# Reshaping a Minibinder for a Thioesterase Surface

The surface this binder covers is a mixed one: greasy side chains from a helix and its neighboring loop sit beside the exposed backbone and charged groups of nearby strands. It belongs to a thioesterase domain-containing protein from Gammaproteobacteria, a family whose members typically hydrolyze thioester bonds.

Target sequence: MTGERTVESVNGYQGKNLLKTLGIEMVELSEKYAEAKMPVTEALQQTMGYLHGGATIALAETVGGIGSFAILPLDEACVGMQISASHLSSASIGDTVIAKADLLHKGRRSHVWDVNIYSEKSGKLISTIKVTNAIVPIQKARPQKED

The greasy part centers on the target's Ile66, Phe69, Ala70 and Leu74. The strand part includes Tyr13 and the run from Glu25 to Leu29, with Lys20 and Lys37 adding positive charge.

The binder is a 94-residue minibinder.

Starting design: MSFAEQLAALRRAMAEIEAAEAVQLLLLGENELLLKYRTPDGEDKQLFMRANGPDNTPEDRAAFRRAVRELREKLARLARERPGLPIQVYDFNN

The binder's Gln24, Leu26, Leu28, Leu34 and Tyr90 lie over the helix and loop. Its Glu32, Phe48 and Arg50 face the Glu25–Leu29 strand, and its Lys36 reaches the backbone of Phe69 and Leu72. Near the chain's end, Phe92 rests against Leu19.

Every structure and every outcome here is computed, not measured. Each variant is compared with the running best, which changes only when a variant improves on it.

## Leu26 to Ala, Leu34 to Phe, Arg50 to Met, Tyr90 to Arg

This variant carries four mutations, and its predicted affinity falls sharply; the starting design remains the running best. Before the change, Leu26 and Tyr90 touch the target's Phe69, Leu34 touches Ala70, and Arg50 lies along Val27. Afterward the model finds no dependable placement for the binder. Putting a charged arginine beside greasy Phe69 may contribute, but four simultaneous changes cannot be separated.

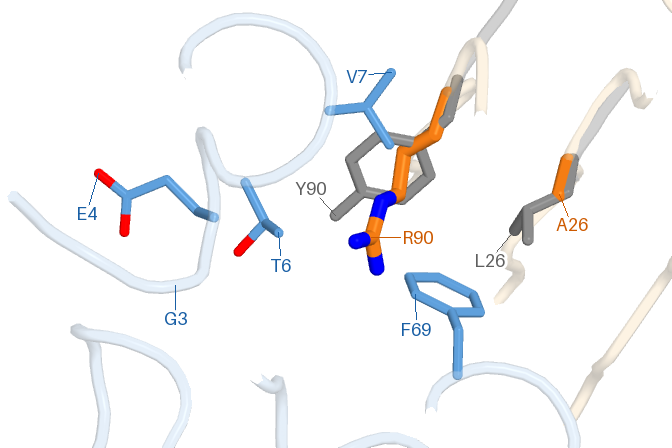
Tyr90 to Arg and Leu26 to Ala near the target's Phe69 and Val7, with the variant laid onto the earlier pose; old side chains are gray, new ones orange and target residues blue. The close-ups each come from a single predicted structure, whose polar contacts are dashed; some don't hold up in repeat predictions, and the text doesn't count them.

## Phe48 to Ile

The single mutation Phe48 to Ile is predicted to be harmful, so the running best is kept. Phe48, on the binder's third strand, rests against the target's Leu29. With isoleucine the docked arrangement becomes uncertain. The likely loss is the broad aromatic ring, which a smaller branched side chain cannot replace.

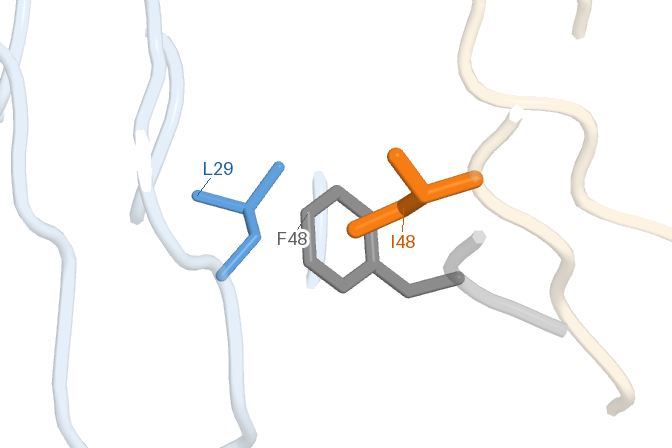
Phe48 to Ile beside the target's Leu29.

## Gln24 to Phe

Exchanging Gln24 for Phe is predicted to be harmless, with affinity essentially level, and the running best does not change. Both side chains contact the target's Phe69 and Leu74, although the binder shifts somewhat in the phenylalanine model. Glutamine's long chain probably already covers this greasy spot about as well as a ring does.

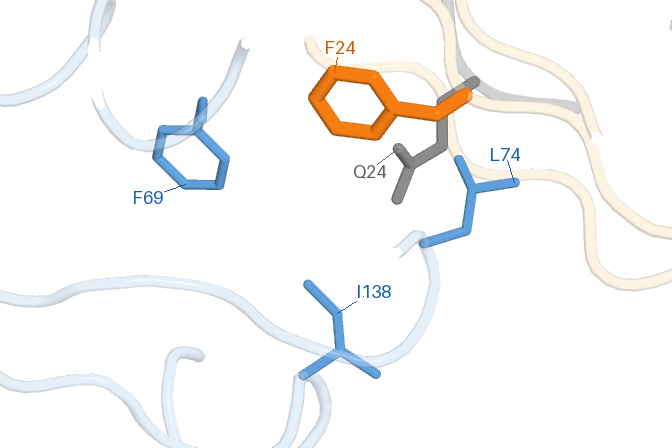
Gln24 to Phe near the target's Phe69, Leu74 and Ile138.

## Leu28 to Phe, Glu32 to Ile, Lys36 to Thr, Arg38 to Val

With these four mutations together, predicted affinity drops steeply, and the variant is set aside. In the running best, Leu28 meets the target's Ile66, while the side chains of Glu32 and Lys36 hydrogen-bond to target backbone, at Met26 and at Phe69 and Leu72 respectively. Arg38 makes only slight contact with Leu74. The new model gives no trustworthy interface to compare. Isoleucine's side chain cannot form Glu32's hydrogen bond, which may be part of the problem, but the blame cannot be divided.

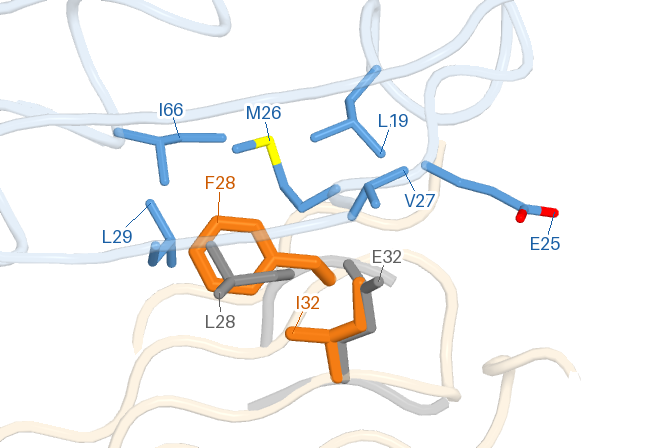
Leu28 to Phe and Glu32 to Ile near the target's Ile66, Glu25 and Met26, with the variant laid onto the earlier pose.

## Lys36 to Leu

Lys36 to Leu, tested alone, is predicted to be very harmful; the running best stands. Lys36 sits on the second strand, where it touches the target's Leu74 and its side chain hydrogen-bonds to the backbone of Phe69 and Leu72. Leucine could still offer greasy contact but cannot make those hydrogen bonds, a plausible reason the predicted docking falls apart.

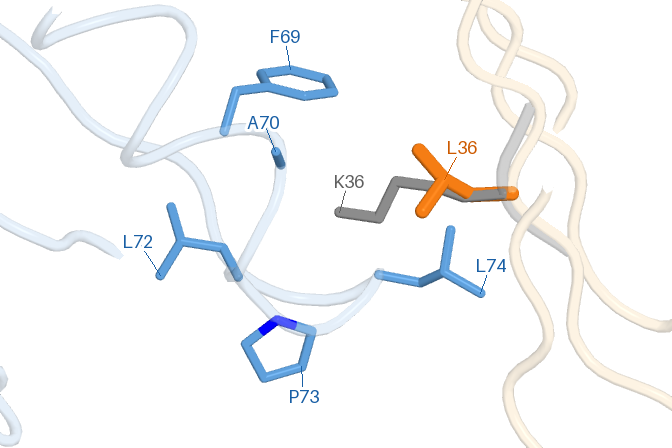
Lys36 to Leu near the target's Phe69, Leu72 and Leu74, with the variant laid onto the earlier pose.

## Gln24 to Trp, Lys36 to Gln, Arg50 to Trp, Gln88 to Ile

Combining these four mutations gives another large fall in predicted affinity, and nothing is carried forward. The variant alters the contacts of Gln24 with Phe69 and Leu74, of Lys36 with nearby backbone, and of Arg50 with Val27, plus a faint touch between Gln88 and the target's Ile138. No reliable pose emerges. Losing the charge at position 36 is one suspect, though this variant alone cannot single it out.

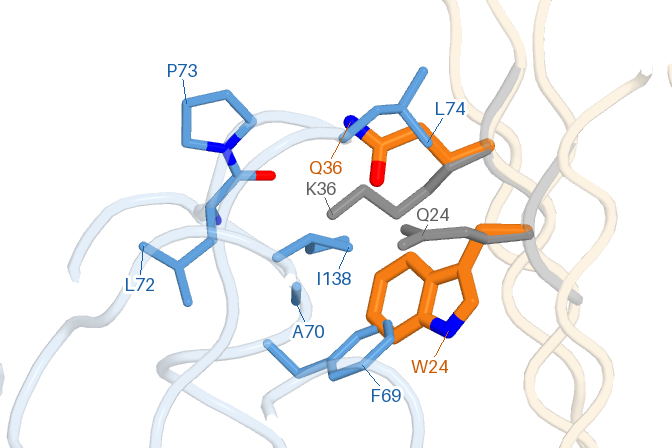
Lys36 to Gln and Gln24 to Trp near the target's Phe69, Leu72 and Leu74, with the variant laid onto the earlier pose.

## Lys36 to Gln

On its own, Lys36 to Gln is still predicted to be severely harmful, so lysine stays in the running best. This shows that the mutation is enough to cause a large loss without the other three. Glutamine can hydrogen-bond, yet the model again fails to settle. Polarity alone therefore seems insufficient here; lysine's positive charge, its greater length, or both may matter.

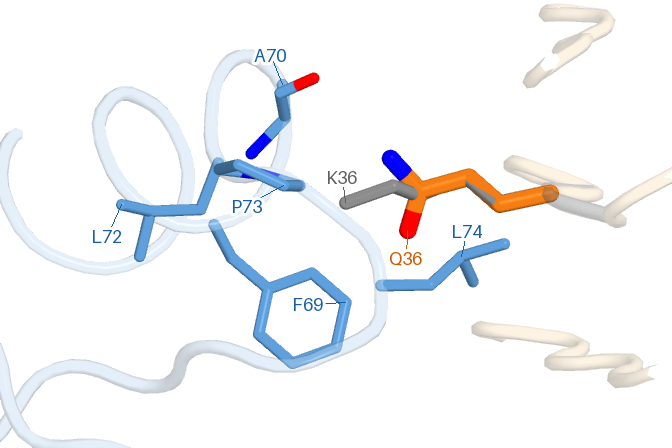
Lys36 to Gln near the target's Phe69, Leu72 and Leu74, with the variant laid onto the earlier pose.

## Asn93 to Gln

For Asn93 to Gln, predicted affinity is about unchanged, and the running best is retained. Asn93 lies in the loop near the binder's end, only grazing the target's Lys20. In the variant, residue 93 hydrogen-bonds to Lys20 through its backbone. Because the side chain does not make that bond, its identity may matter little.

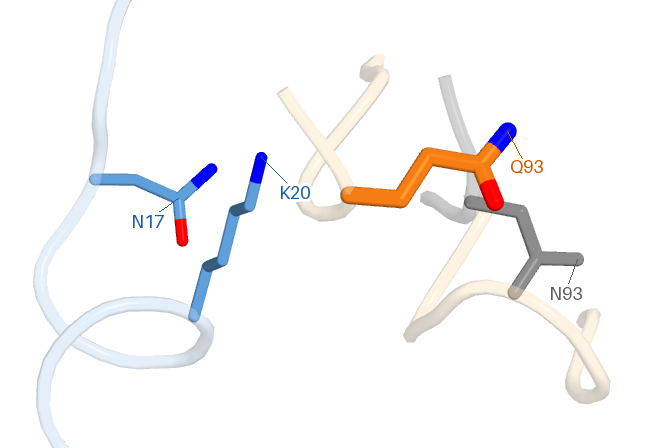
Asn93 to Gln near the target's Lys20 and Asn17.

## Asn93 to Val

Asn93 to Val is likewise predicted to be neutral, leaving the running best as it was. Valine makes the same glancing contact with the target's Lys20 as asparagine did. A polar group and a greasy one score alike, which fits a position where the side chain does little.

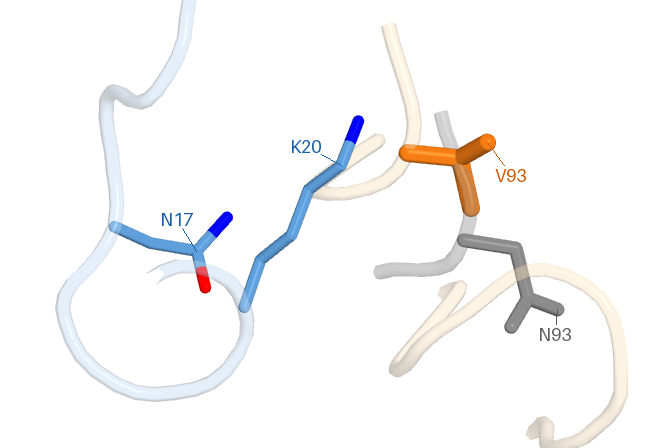
Asn93 to Val near the target's Lys20 and Asn17.

## Phe92 to Leu

Phe92 to Leu is predicted to be helpful, and this variant becomes the running best. Phe92 touches the target's Leu19. Leu92 instead lies against Tyr13 and Asn17, and its backbone hydrogen-bonds to Asn17. Elsewhere, the binder's Leu34 gains contact with Phe69. Leucine's smaller size may let this loop sit closer to the target.

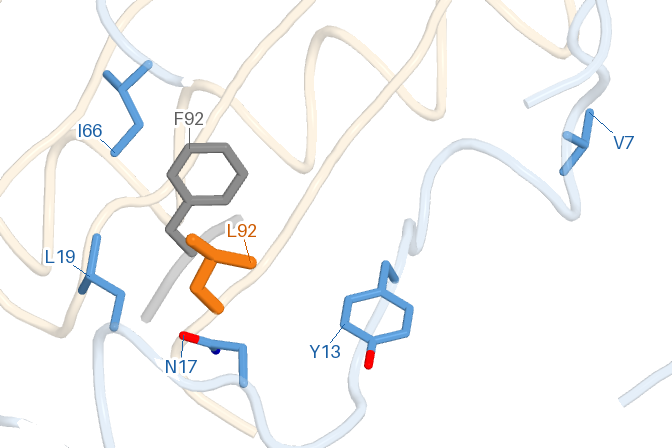
Phe92 to Leu near the target's Leu19, Tyr13 and Asn17.

## Glu32 to Arg

Reversing the charge with Glu32 to Arg sends predicted affinity down sharply, so the running best keeps glutamate. This is surprising: Glu32 sits near the target's like-charged Glu25, while Arg32 forms a salt bridge with it and keeps the side-chain hydrogen bond to Met26's backbone. Some contacts elsewhere disappear, including Lys36 with Phe69 and Phe48 with Val27. The local contacts do not explain the loss.

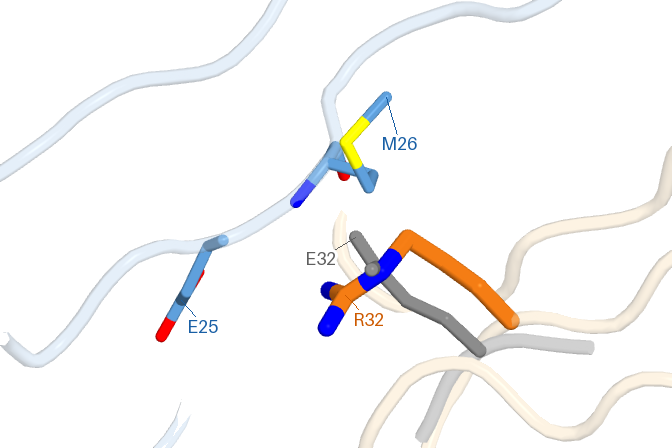
Glu32 to Arg near the target's Glu25 and Met26.

## Asp91 to Met

The mutation Asp91 to Met is predicted to be very harmful and is not kept. Asp91, on the fourth strand, only brushes the target's Tyr13, and Met91 has no lasting contact at all. The neighboring Asn93 also loses its backbone hydrogen bond to Lys20. Swapping a charged side chain for a greasy one may suit this edge poorly, but such small contact changes do not account for so large a fall.

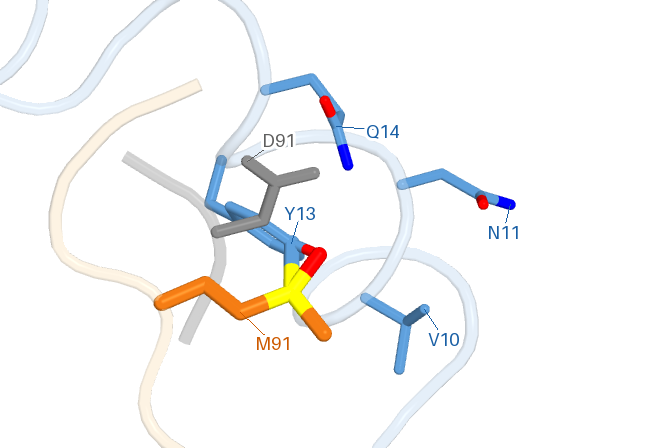
Asp91 to Met near the target's Tyr13, Val10, Asn11 and Gln14.

## Pro83 to Asp

Pro83 to Asp leaves predicted affinity about level, and the running best is unchanged. Neither residue makes steady contact with the target from this loop, so a neutral result is unsurprising.

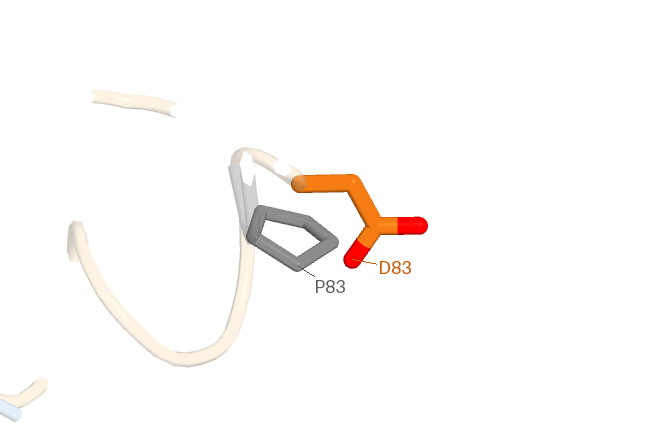
Pro83 to Asp, with the old binder laid onto the new pose and no target residue close enough to be drawn.

## Leu26 to Ala, Leu34 to Ile, Gln88 to Arg, Asn93 to Thr

Together these four mutations are predicted to be helpful, and the variant becomes the running best. Ala26 still touches the target's Phe69. Ile34 trades contact with Ala70 for Leu29 while keeping Phe69, and Thr93 keeps the backbone hydrogen bond to Lys20. The clearest new interaction is Arg88's salt bridge with the target's Glu8, where opposite charges plausibly help. Still, the gain belongs to the set, not to any one member.

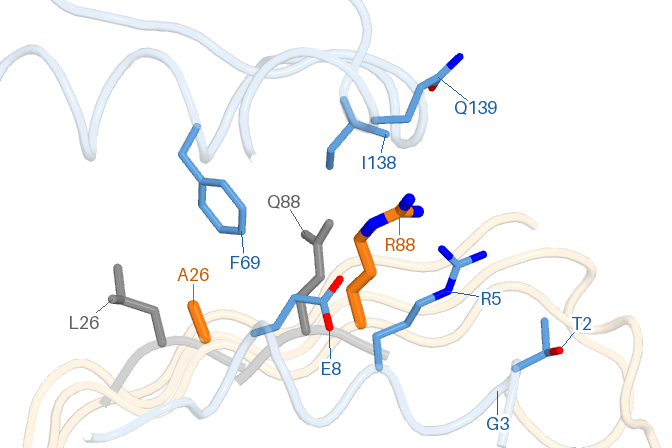
Gln88 to Arg and Leu26 to Ala near the target's Glu8, Ile138 and Phe69.

## Arg50 to His

Arg50 to His lowers predicted affinity, and arginine remains in the running best. Arg50 pairs with the target's Glu25 and its side chain hydrogen-bonds to Met26's backbone, despite having Lys37 nearby. His50 hydrogen-bonds to Val27's backbone instead, without the salt bridge. Histidine's weaker positive charge is a reasonable explanation.

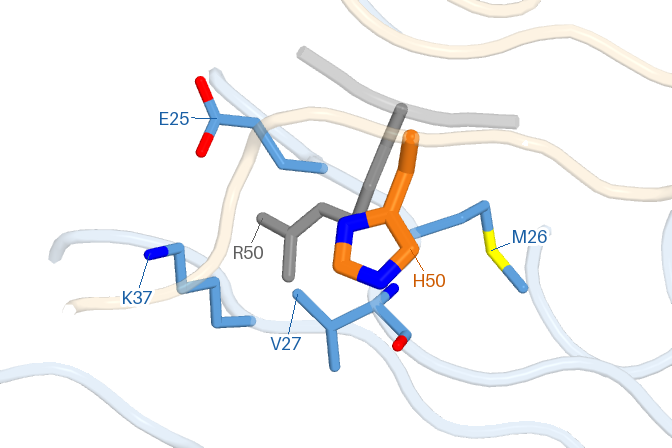
Arg50 to His near the target's Glu25, Met26, Val27 and Lys37.

## Ala26 to Leu

Restoring the original residue with Ala26 to Leu raises predicted affinity, and the result is the new running best. Both residues touch the target's Phe69, but leucine offers more greasy surface, which probably suits that aromatic neighbor. The model also gains backbone-to-backbone hydrogen bonds from Val89 and Asp91 to Tyr13. This test isolates position 26: the earlier four-mutation gain came despite alanine here, not because of it.

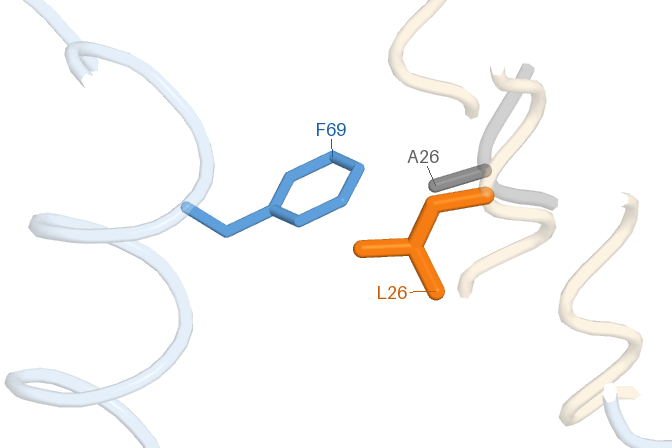
Ala26 to Leu beside the target's Phe69.

## Phe48 to Leu

Phe48 to Leu is predicted to be strongly harmful, so the running best keeps phenylalanine. Phe48 now spans the target's Met26, Glu28 and Leu29; Leu48 reaches only Leu29, and the binder shifts. As with isoleucine, the missing aromatic ring is the likely cause.

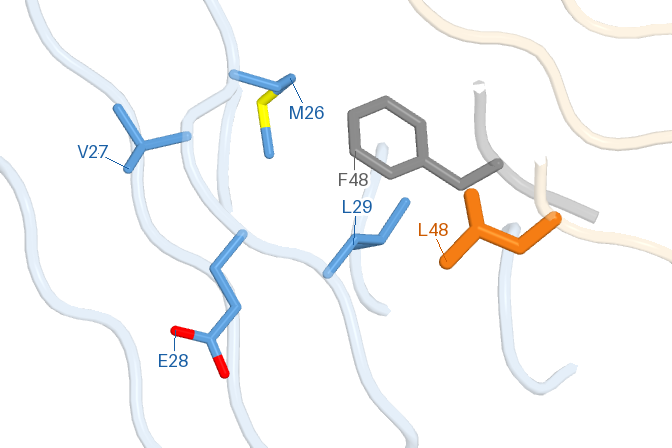
Phe48 to Leu near the target's Met26, Glu28 and Leu29.

## The final design

The overall best is the variant that restored Leu26. It differs from the start by Leu34 to Ile, Gln88 to Arg, Phe92 to Leu and Asn93 to Thr, and its predicted affinity is far higher.

Final design: MSFAEQLAALRRAMAEIEAAEAVQLLLLGENELILKYRTPDGEDKQLFMRANGPDNTPEDRAAFRRAVRELREKLARLARERPGLPIRVYDLTN

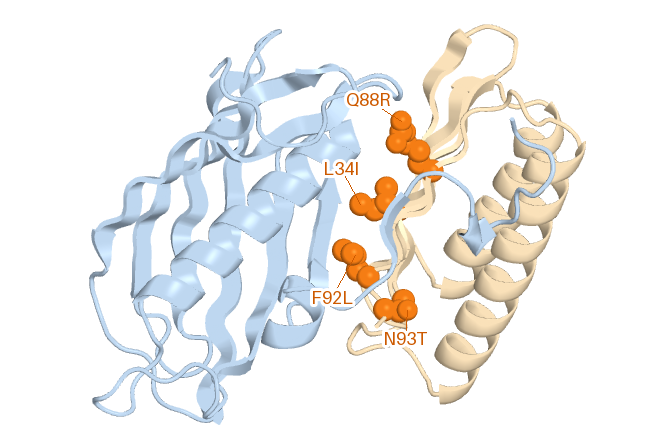
The whole final complex, with the target pale blue, the binder pale orange and the side chains that differ from the start shown as orange spheres.

## What this target wants from a binder

The predictions favor a greasy center framed by well-placed polar groups. Over the target's Phe69, they favor leucine to alanine at binder position 26. Position 24 tolerates glutamine or phenylalanine. Isoleucine at 34 belongs to a successful set, but its own effect is untested.

Position 48 calls for phenylalanine against the Met26–Leu29 strand; leucine and isoleucine both fare worse. Position 36 calls for lysine, whose side chain bonds to the backbone of Phe69 and Leu72. Neither a greasy leucine nor a neutral glutamine is an adequate substitute.

Arginine is preferred to histidine at 50, although its salt bridge with Glu25 is absent from the final model. Glutamate is preferred to arginine at 32, a warning that a new salt bridge does not guarantee a gain. Aspartate at 91 is also best left alone, for reasons the contacts only partly reveal.

Near the chain's end, leucine at 92 is favored over phenylalanine, while 93 accepts varied side chains. Arginine at 88 is promising but unproven alone; in the final model it touches the target's Asn11 and Ile138 rather than pairing with Glu8. Position 83 tolerates change. Above all, the predictions advise against trimming the ring at 48 or replacing the lysine at 36.